The target is an inosine/xanthosine triphosphatase from Aeromonadales, an enzyme that breaks down noncanonical nucleotides. The binder is a 63-residue miniprotein.

Target sequence, possibly a single domain: MKVVVASLNPAKIEAARQALALLFPDRDCQLSGLAVPSGVAEQPMSDTETLTGARNRALAARAARPEAELWIGMEAGIERLQQQSITFAWLQVLGHGLDNAARSASLTLPPFVARAVAEGEELGQAMDRLFNLSNCKQQGGAIGVLTHNLLDRRRVYRDALILALAPLINPEPYARPATQTSPLPNNRDPASH

Starting binder: MEYKELISVYFKKLNGKLVYRFGPDFTEEEIEELVEQFKDVFSDAKVELKEEDGRKFVLITYN

Predicted starting complex, target first:
């Protein structure tokens, strides 16, 4: 199965590899990372703008590599939620008749980080400056730093991608018409029939 | 427009290796920057920059 991740970021590519290995353990996957434009701000500042960026990346990857079978766009963003700012990512999947997206878990930013971001600083740069780090964005991200590596950006992206891909491992439930309300049959294994 | 691309390559031999081949449009500086990013992501593995037939790749080996 040929899969394109719309990024050169090794953490995003590895997150996708791990998600695909968990979901399709018996399939060989060829995975590539492809640098594509997002069509939105470098750091999206809303939920909607972040999803638009993820979708634009998946669409650009599909246009550039139409011979692939899956195209995955990933975009991190920030949204101000009342008196707080949260960071999260959208993961968009195209291919195999699927057009689906999932949002990662979100993290509330410390107020002084949220202020730096509100003043126009990119989140990874603000984290590096305020926490005396180098290259936070390329490692575990703000999530890694603020959870003391109990979580990191790769694991968060992996889990969100599994959610976005759920229809591919559940074709019958997702194909059911909304009007069919009877329970699924008890035996789903085709080899049992 | 051609975009910069990294392509995963698996060897059929069972030894837990990952290979990422650089496409043609990377500068040496870009390759070095990505190699450092690979080292950060794969901190529990040996990460090497290799070249065969003028084509550069990252080799990731566990243990």
């Amino acid at each position: 199965m040929k899969v394109v991740v719309a990024s050169l970021n090794p953490a995003k590519i590895e997150a996708a590899r791990q998600a695909l290995a968990l979901l399709f353990p018996d399939r060989d996957c060829q995975l590539s990372g492809l640098a594509v434009p997002s069509g939105v701000a470098e750091q999206p500042m809303s939920d909607t703008e972040t999803l638009t960026g993820a979708r634009n990346r998946a669409l650009a990857a599909r246009a550039a590599r139409p011979e692939a079978e899956l195209w995955i766009g990933m975009e991190a963003g920030i949204e101000r939620l009342q008196q707080q700012s949260i960071t999260f990512a959208w993961l968009q999947v195209l291919g195999h008749g699927l057009d689906n997206a999932a949002r990662s878990a979100s993290l509330t930013l410390p107020p002084f980080v949220a202020r730096a971001v509100a003043e126009g600083e990119e989140l990874g740069q603000a984290m590096d400056r305020l926490f005396n780090l180098s290259n936070c964005k390329q490692q575990g991200g703000a999530i890694g730093v603020l959870t003391h590596n109990l979580l990191d950006r790769r694991r968060v992206y992996r889990d969100a991608l599994i959610l976005a891909l759920a229809p591919l491992i559940n074709p019958e439930p997702y194909a059911r018409p909304a009007t069919q309300t009877s329970p699924l049959p008890n035996n789903r294994d085709p080899a049992s029939h | 427009m051609e975009y910069k691309e990294l392509i995963s390559v698996y060897f059929k031999k069972l030894n837990g290796k990952l290979v990422y081949r650089f496409g043609p449009d990377f500068t040496e500086e870009e390759i070095e920057e990505l190699v450092e990013q690979f080292k950060d992501v794969f901190s529990d593995a040996k990460v090497e920059l290799k070249e065969e037939d003028g084509r550069k790749f990252v080799l990731i080996t566990y243990n």

The site has two neighboring parts. The binder's first strand pairs with an exposed strand of the target around Leu31 and Gly33, while other binder residues rest against the target's Leu8 and the helix carrying Pro10, Ile13, Glu14 and Arg17.

All the structures here are computed, as is every verdict on whether a mutation helps, hurts or preserves binding. Each variant is compared with its parent, the best design up to that point.

## Variant 1: the binder's first helix

What do Gln37→Gly and Val41→Phe do together? The binder's Gln37 touches the target's Pro10 and Gln138, and its Val41 touches Pro10, Ala11 and Glu14.

Result: The variant is much less likely to bind, by the model, and cannot be placed reliably. Glycine removes a contacting side chain and tends to weaken helices, while phenylalanine needs more room. Either could be responsible.

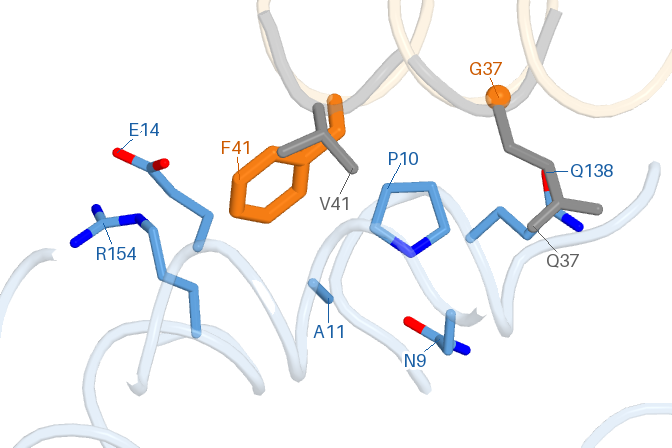
Gln37→Gly and Val41→Phe near the target's Pro10, Ala11, Glu14 and Gln138, with old side chains gray, new ones orange and target residues blue. In every panel, a dashed line is a polar contact in that particular model; the text counts only contacts that most of the models share.

## Variant 2: positions 18 and 38

How does the binder respond to Leu18→Tyr with Phe38→Leu? Leu18, on its second strand, meets the target's Arg17, and Phe38, on the helix, meets the target's Pro10.

Result: The modelled chance of binding falls sharply. The binder adopts a different pose, with neither new residue in lasting contact. The original shapes may help seat it against the target helix, though the two effects cannot be separated.

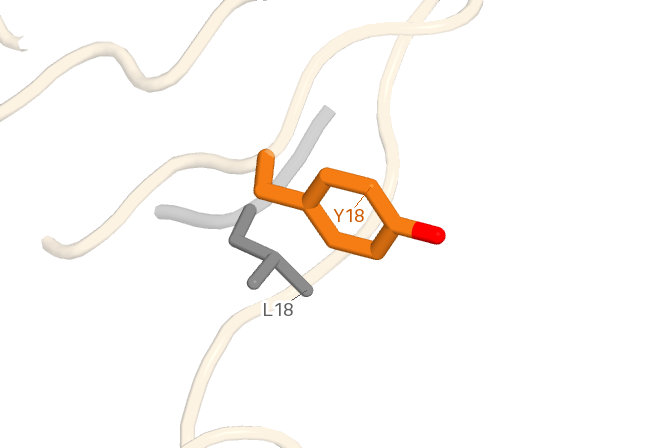
Leu18→Tyr, with the old binder laid onto the new pose and no target residue near enough to draw.

## Variant 3: positions 8 and 40

What follows from Ser8→Lys and Asp40→Phe? The binder's Ser8 hydrogen-bonds to the backbone of the target's Leu31 through both its own backbone and its hydroxyl. Asp40 only grazes the target's Asn135 and Gln139.

Result: This pair is less likely to bind, by the model. Phe40 reaches the target's Gln139 and Gly140. Lys8 keeps the backbone pairing, but lacks the hydroxyl and brings positive charge close to the target's Arg17, both plausible costs.

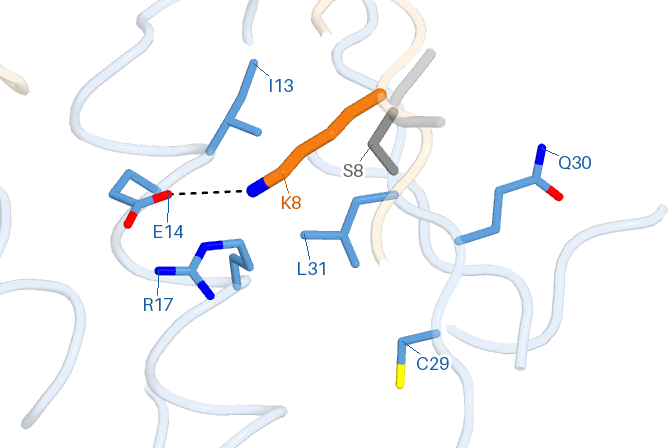
Ser8→Lys beside the target's Arg17 and Leu31.

## Variant 4: the second strand

What happens with Tyr20→Asn? The binder's Tyr20 lies against Ile13 on the target helix.

Result: The model rates binding far less likely and finds no dependable pose. A short polar side chain probably cannot cover isoleucine's greasy surface as the aromatic ring does.

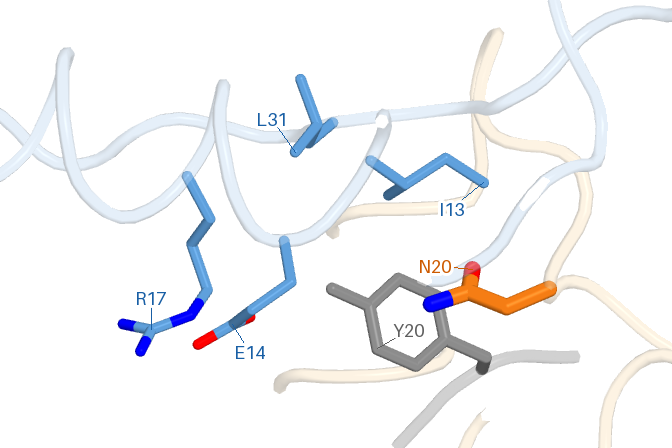
Tyr20→Asn, with the variant laid onto the parent's pose near the target's Ile13, Glu14 and Arg17.

## Variant 5: near the N-terminus

What is the effect of Lys4→Thr? The binder's Lys4 forms a hydrogen bond with the target's Ala35, backbone to backbone.

Result: Binding becomes less likely in the model. Thr4 holds no consistent contact, and binder residues 5, 6 and 8 lose packing along the target. New hydrogen bonds, from the binder's Tyr20 to Glu14 and its Val41 backbone to Arg154, apparently do not compensate for a loosened strand.

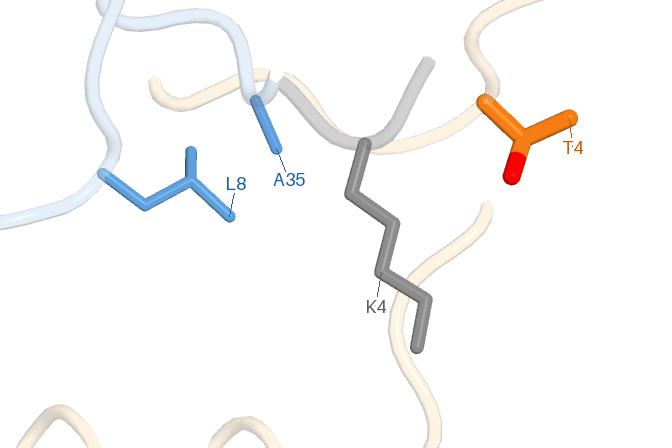
Lys4→Thr near the target's Leu8 and Ala35.

## Variant 6: position 34

How does Leu34→Val fare? This leucine, on the binder's helix, nestles against the target's Leu8 and Pro10.

Result: By the model, the variant is less likely to bind. Val34 only brushes Pro10 and no longer reaches Leu8. Valine is still hydrophobic but a carbon shorter, so reach seems to matter.

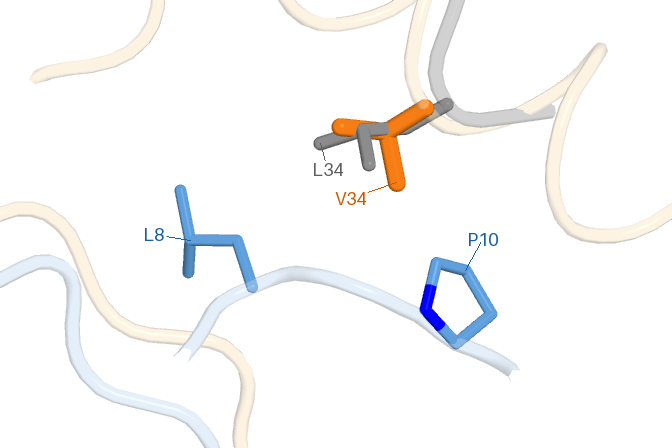
Leu34→Val facing the target's Leu8 and Pro10.

## Variant 7: positions 20 and 34

What about Tyr20→Gln with Leu34→Lys? The binder's Tyr20 covers the target's Ile13, and its Leu34 covers Leu8 and Pro10.

Result: The predicted likelihood of binding drops steeply, and no trustworthy pose emerges. Both mutations put polar groups against nonpolar surface. Their shares are unknown, but the loss agrees with the earlier single mutations at these positions.

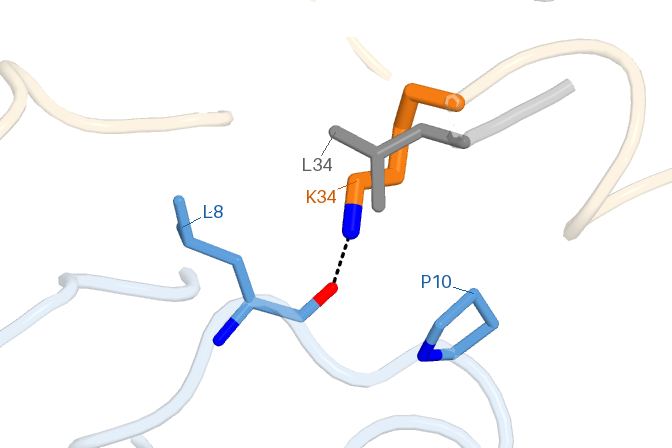
Leu34→Lys with the target's Leu8 and Pro10.

## Variant 8: a loop aromatic

What does Phe26→Trp do? Phe26 sits in a binder loop and touches the target's Leu8.

Result: The model finds this variant far less likely to bind and cannot settle on its placement. The larger ring may crowd the interface or the binder's own core.

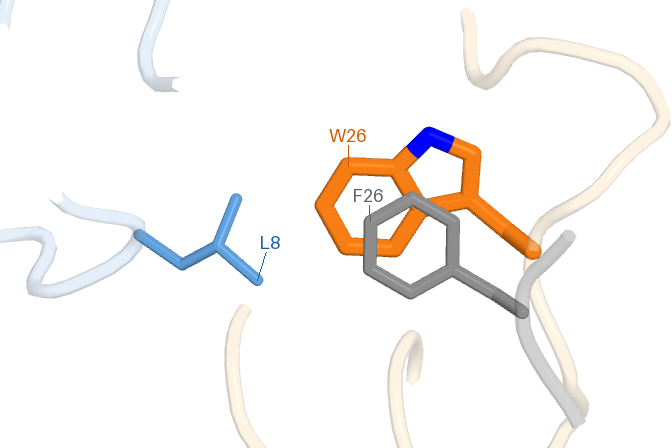
Phe26→Trp, with the variant laid onto the parent's pose beside the target's Leu8.

## Variant 9: the first strand

What comes of Ile7→Thr? The binder's Ile7 makes only glancing contact with the target's Gln30, Leu31 and Ser32.

Result: This variant is more likely to bind, by the model, and becomes the parent. Thr7 rests against Gln30 and hydrogen-bonds to Ser32. Threonine keeps the branched shape that suits a strand, and its hydroxyl probably fits these polar neighbors better. Farther along, the binder's Phe11 gains contact with the target's Arg17 and Cys29, and its Lys12 bonds to the backbone of the target's Pro25.

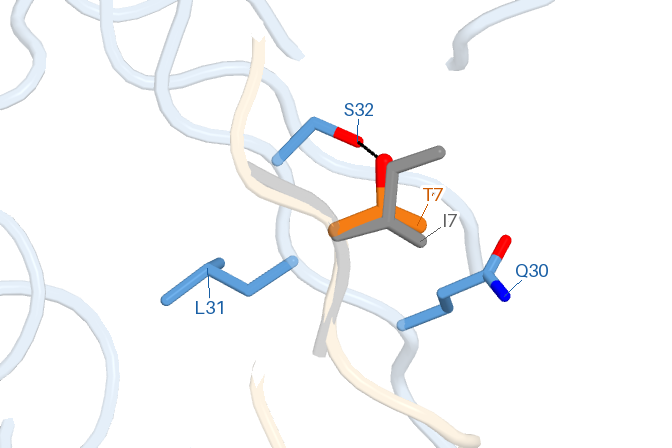
Ile7→Thr opposite the target's Gln30, Leu31 and Ser32.

## Variant 10: positions 3 and 9

How do Tyr3→Ile and Val9→Gln play out? The binder's Tyr3 spreads across the target's Leu34, Ala35, Val36, Pro37 and Ala64, while Val9 just skims Cys29.

Result: Binding is much less likely, by the model. The pose shifts, neither new residue keeps a contact, and the binder's Ser8 and Phe11 lose packing too. Removing the broad tyrosine ring is a plausible cause, but Gln9 may contribute.

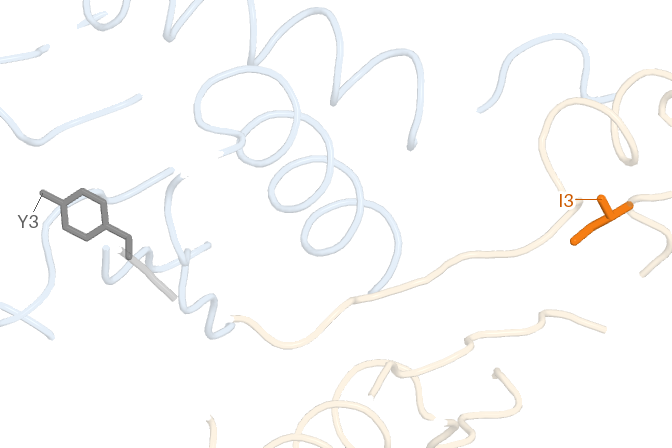
Tyr3→Ile, with the old binder laid onto the new pose and no target residue within drawing range.

## Variant 11: strand and helix

What happens when Leu6→Val accompanies Val41→Phe? The binder's Leu6 touches the target's Leu8 and pairs with the Gly33 backbone. Val41 now contacts the target's Pro10 and Ala11.

Result: The model judges binding more likely, so both mutations join Thr7 in the new parent. Val6 keeps its contacts and also fits against Gly33. Phe41 extends beyond Pro10 and Ala11 to the target's Glu14, Gln139 and Arg154.

Valine's preference for strands and the ring's wider coverage could both help, and neither is tested alone. Phe41 also appears in variant 1, which suggests that Gly37 was the trouble there, although the rest of the binder differs too.

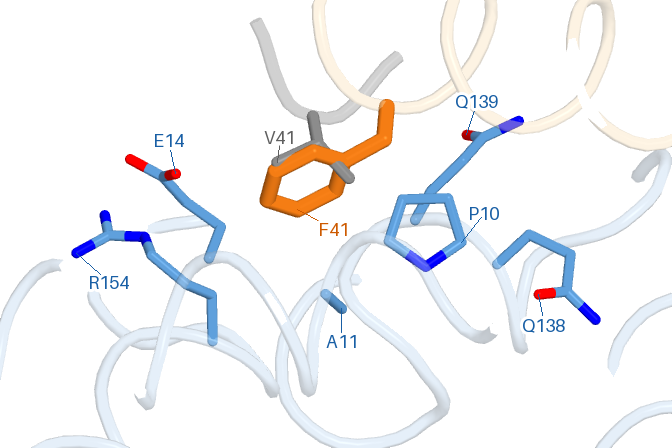
Val41→Phe among the target's Pro10, Ala11, Glu14, Gln139 and Arg154.

## Variant 12: two neighbors

What do Ser8→Leu and Val9→Asn bring? The binder's Ser8 hydrogen-bonds with the target's Gln30 and Leu31, and Val9 lightly touches Cys29 and Gln30.

Result: The pair makes binding less likely, by the model. Leu8 on the binder contacts the target's Arg17 and Leu31, but keeps only the backbone-to-backbone bond. Asn9 has no stable partner. Like lysine earlier, leucine lacks serine's hydroxyl, a possible common cause, though each comes with a second mutation.

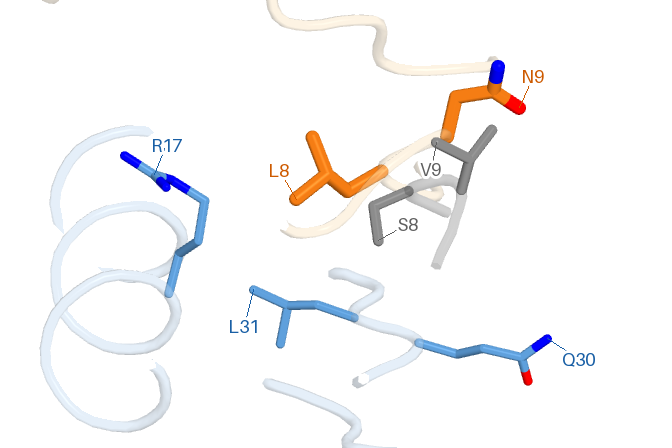
Ser8→Leu and Val9→Asn near the target's Arg17, Gln30 and Leu31.

## Variant 13: either side of the strand

What is the outcome of Tyr3→Pro with Val9→Asn? The binder's Tyr3 covers the target's Leu34 through Pro37 plus Ala64, and Val9 sits at the fringe of Cys29 and Gln30.

Result: Here the model sees a lower chance of binding. Pro3 touches only the target's Leu34, and Asn9 stays marginal. The binder's Tyr10 gains a backbone bond to Cys29 and its Phe11 meets Val3, but Phe11 leaves Arg17 and Ser8 loses its hydroxyl bond. Reduced coverage at position 3 may be part of the cost.

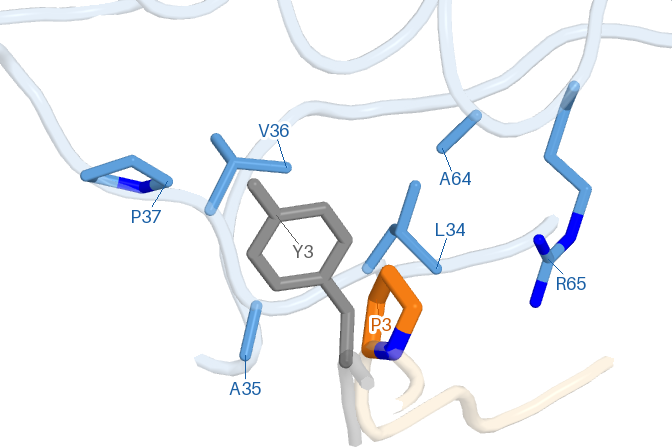
Tyr3→Pro by the target's Leu34, Ala35, Val36, Pro37 and Ala64.

## Variant 14: position 4

How does Lys4→Leu compare? The binder's Lys4 still meets the target through a backbone hydrogen bond with Ala35.

Result: The variant is far less likely to bind, by the model. Leu4 loses that bond and merely grazes the target's Leu34 and Ala35. Threonine loses it too, so the side chain seems to influence how this backbone sits, though the contacts do not reveal how.

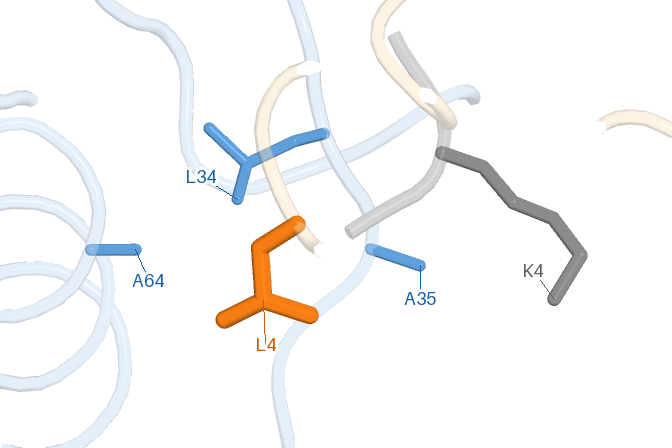
Lys4→Leu, with the old binder laid onto the new pose near the target's Leu34, Ala35 and Ala64.

## Variant 15: position 10

What changes with Tyr10→Asn? In the parent, this binder loop residue leans on the target's Asp28, Cys29 and Gln30.

Result: By the model, the variant is about as likely to bind as the parent, which is retained. Asn10 makes no persistent contact, and the binder's Tyr3 slips off Ala35 and Pro37. Those lost contacts apparently count for little in this variant.

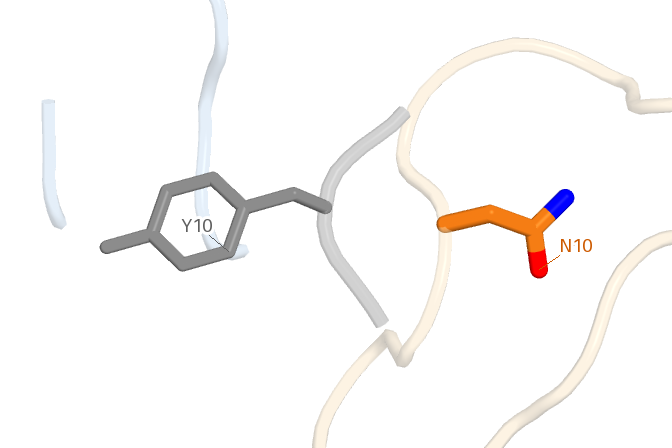
Tyr10→Asn, with the old binder laid onto the new pose and no target residue close enough to show.

## Variant 16: position 11

What does Phe11→His do? The binder's Phe11 sits among the target's Arg17, Leu20, Cys29 and Leu31, and its backbone bonds to Asp28 and Cys29.

Result: The computed chance of binding goes down. His11 keeps no regular contact, and the binder's Ser8 loses its hydroxyl bond to Leu31. Histidine's smaller, more polar ring probably suits this largely hydrophobic patch less well.

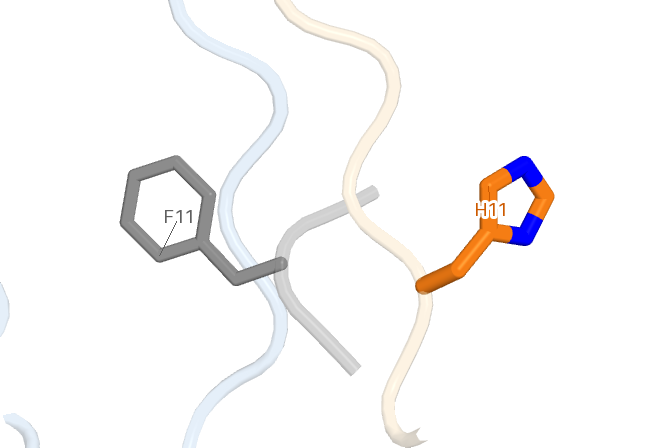
Phe11→His, with the old binder laid onto the new pose and no target residue near enough to appear.

## Variant 17: positions 9 and 60

How do Val9→Asn and Ile60→Val fare together? The binder's Val9 skims the target's Cys29 and Gln30. Ile60, on its fourth strand, has no lasting contact with the target.

Result: Binding looks much less likely to the model, which gives no reliable pose. The contacts do not explain this, and the binder's own fold may be disturbed. Every variant that replaces Val9 loses ground, but none replaces it alone.

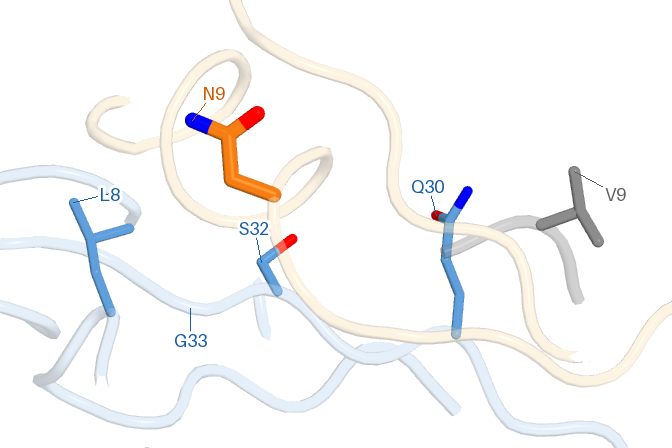
Val9→Asn, with the variant laid onto the parent's pose near the target's Leu8, Gln30, Ser32 and Gly33.

## Variant 18: position 5

What results from Glu5→Phe? The binder's Glu5 forms a salt bridge with the target's Arg65, hydrogen-bonds to Ser32 and touches Leu34.

Result: This variant is less likely to bind, by the model. Phe5 lies against the target's Leu34 and Arg65 but can form neither polar interaction, and ring packing seems an inadequate substitute.

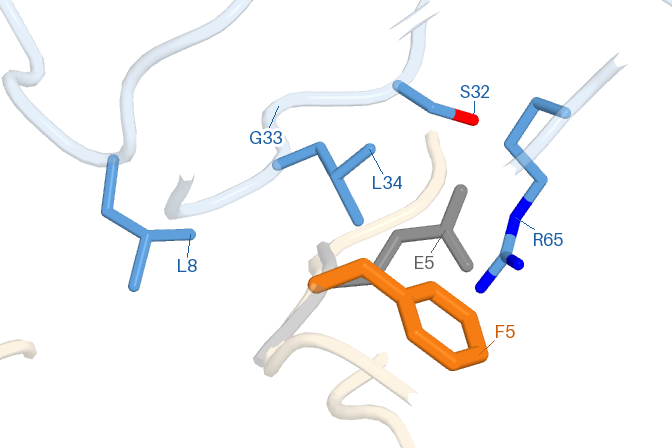
Glu5→Phe next to the target's Ser32, Leu34 and Arg65.

## What this target wants

The best design is variant 11, carrying Leu6→Val, Ile7→Thr and Val41→Phe. By the model, it is far more likely to bind than the starting binder, and its interface is predicted with confidence.

Final binder: MEYKEVTSVYFKKLNGKLVYRFGPDFTEEEIEELVEQFKDFFSDAKVELKEEDGRKFVLITYN

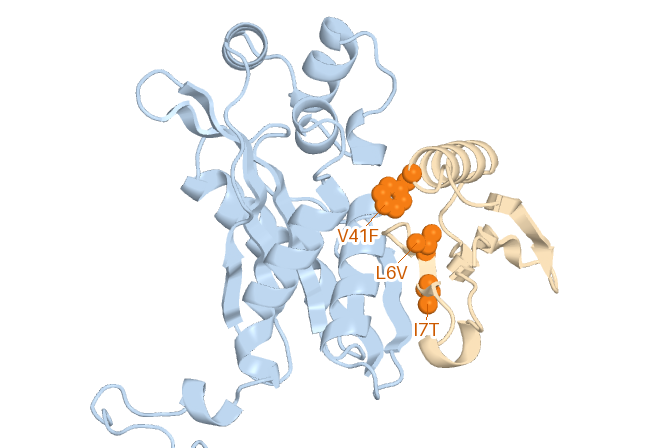
The whole final complex, with the target pale blue, the binder pale orange and side chains that differ from the start as orange spheres.

The predictions favor a binder strand that pairs with the target's exposed strand and matches its side chains. That means an acidic Glu5 for the target's Arg65, a hydroxyl at Thr7 for Ser32, and probably a small Ser8 for the Leu31 backbone. Lys4 is preferred over threonine or leucine. At either end, the binder's Tyr3 and Phe11 lay rings on mostly nonpolar patches, whereas Tyr10 appears dispensable.

On the other part of the site, the predictions favor hydrophobic side chains of the appropriate size: the binder's Tyr20 on Ile13, and its Phe26 and Leu34 on Leu8. Phe41, spanning from Pro10 to Arg154, is favored in combination with Val6.

They argue against polar replacements at binder positions 11 and 20, a shorter side chain at 34, a bulkier ring at 26 and trading away the salt bridge at 5. Paired mutations also suggest avoiding glycine at 37, positive charge near the target's Arg17 and changes to the binder's Val9, Leu18 or Phe38.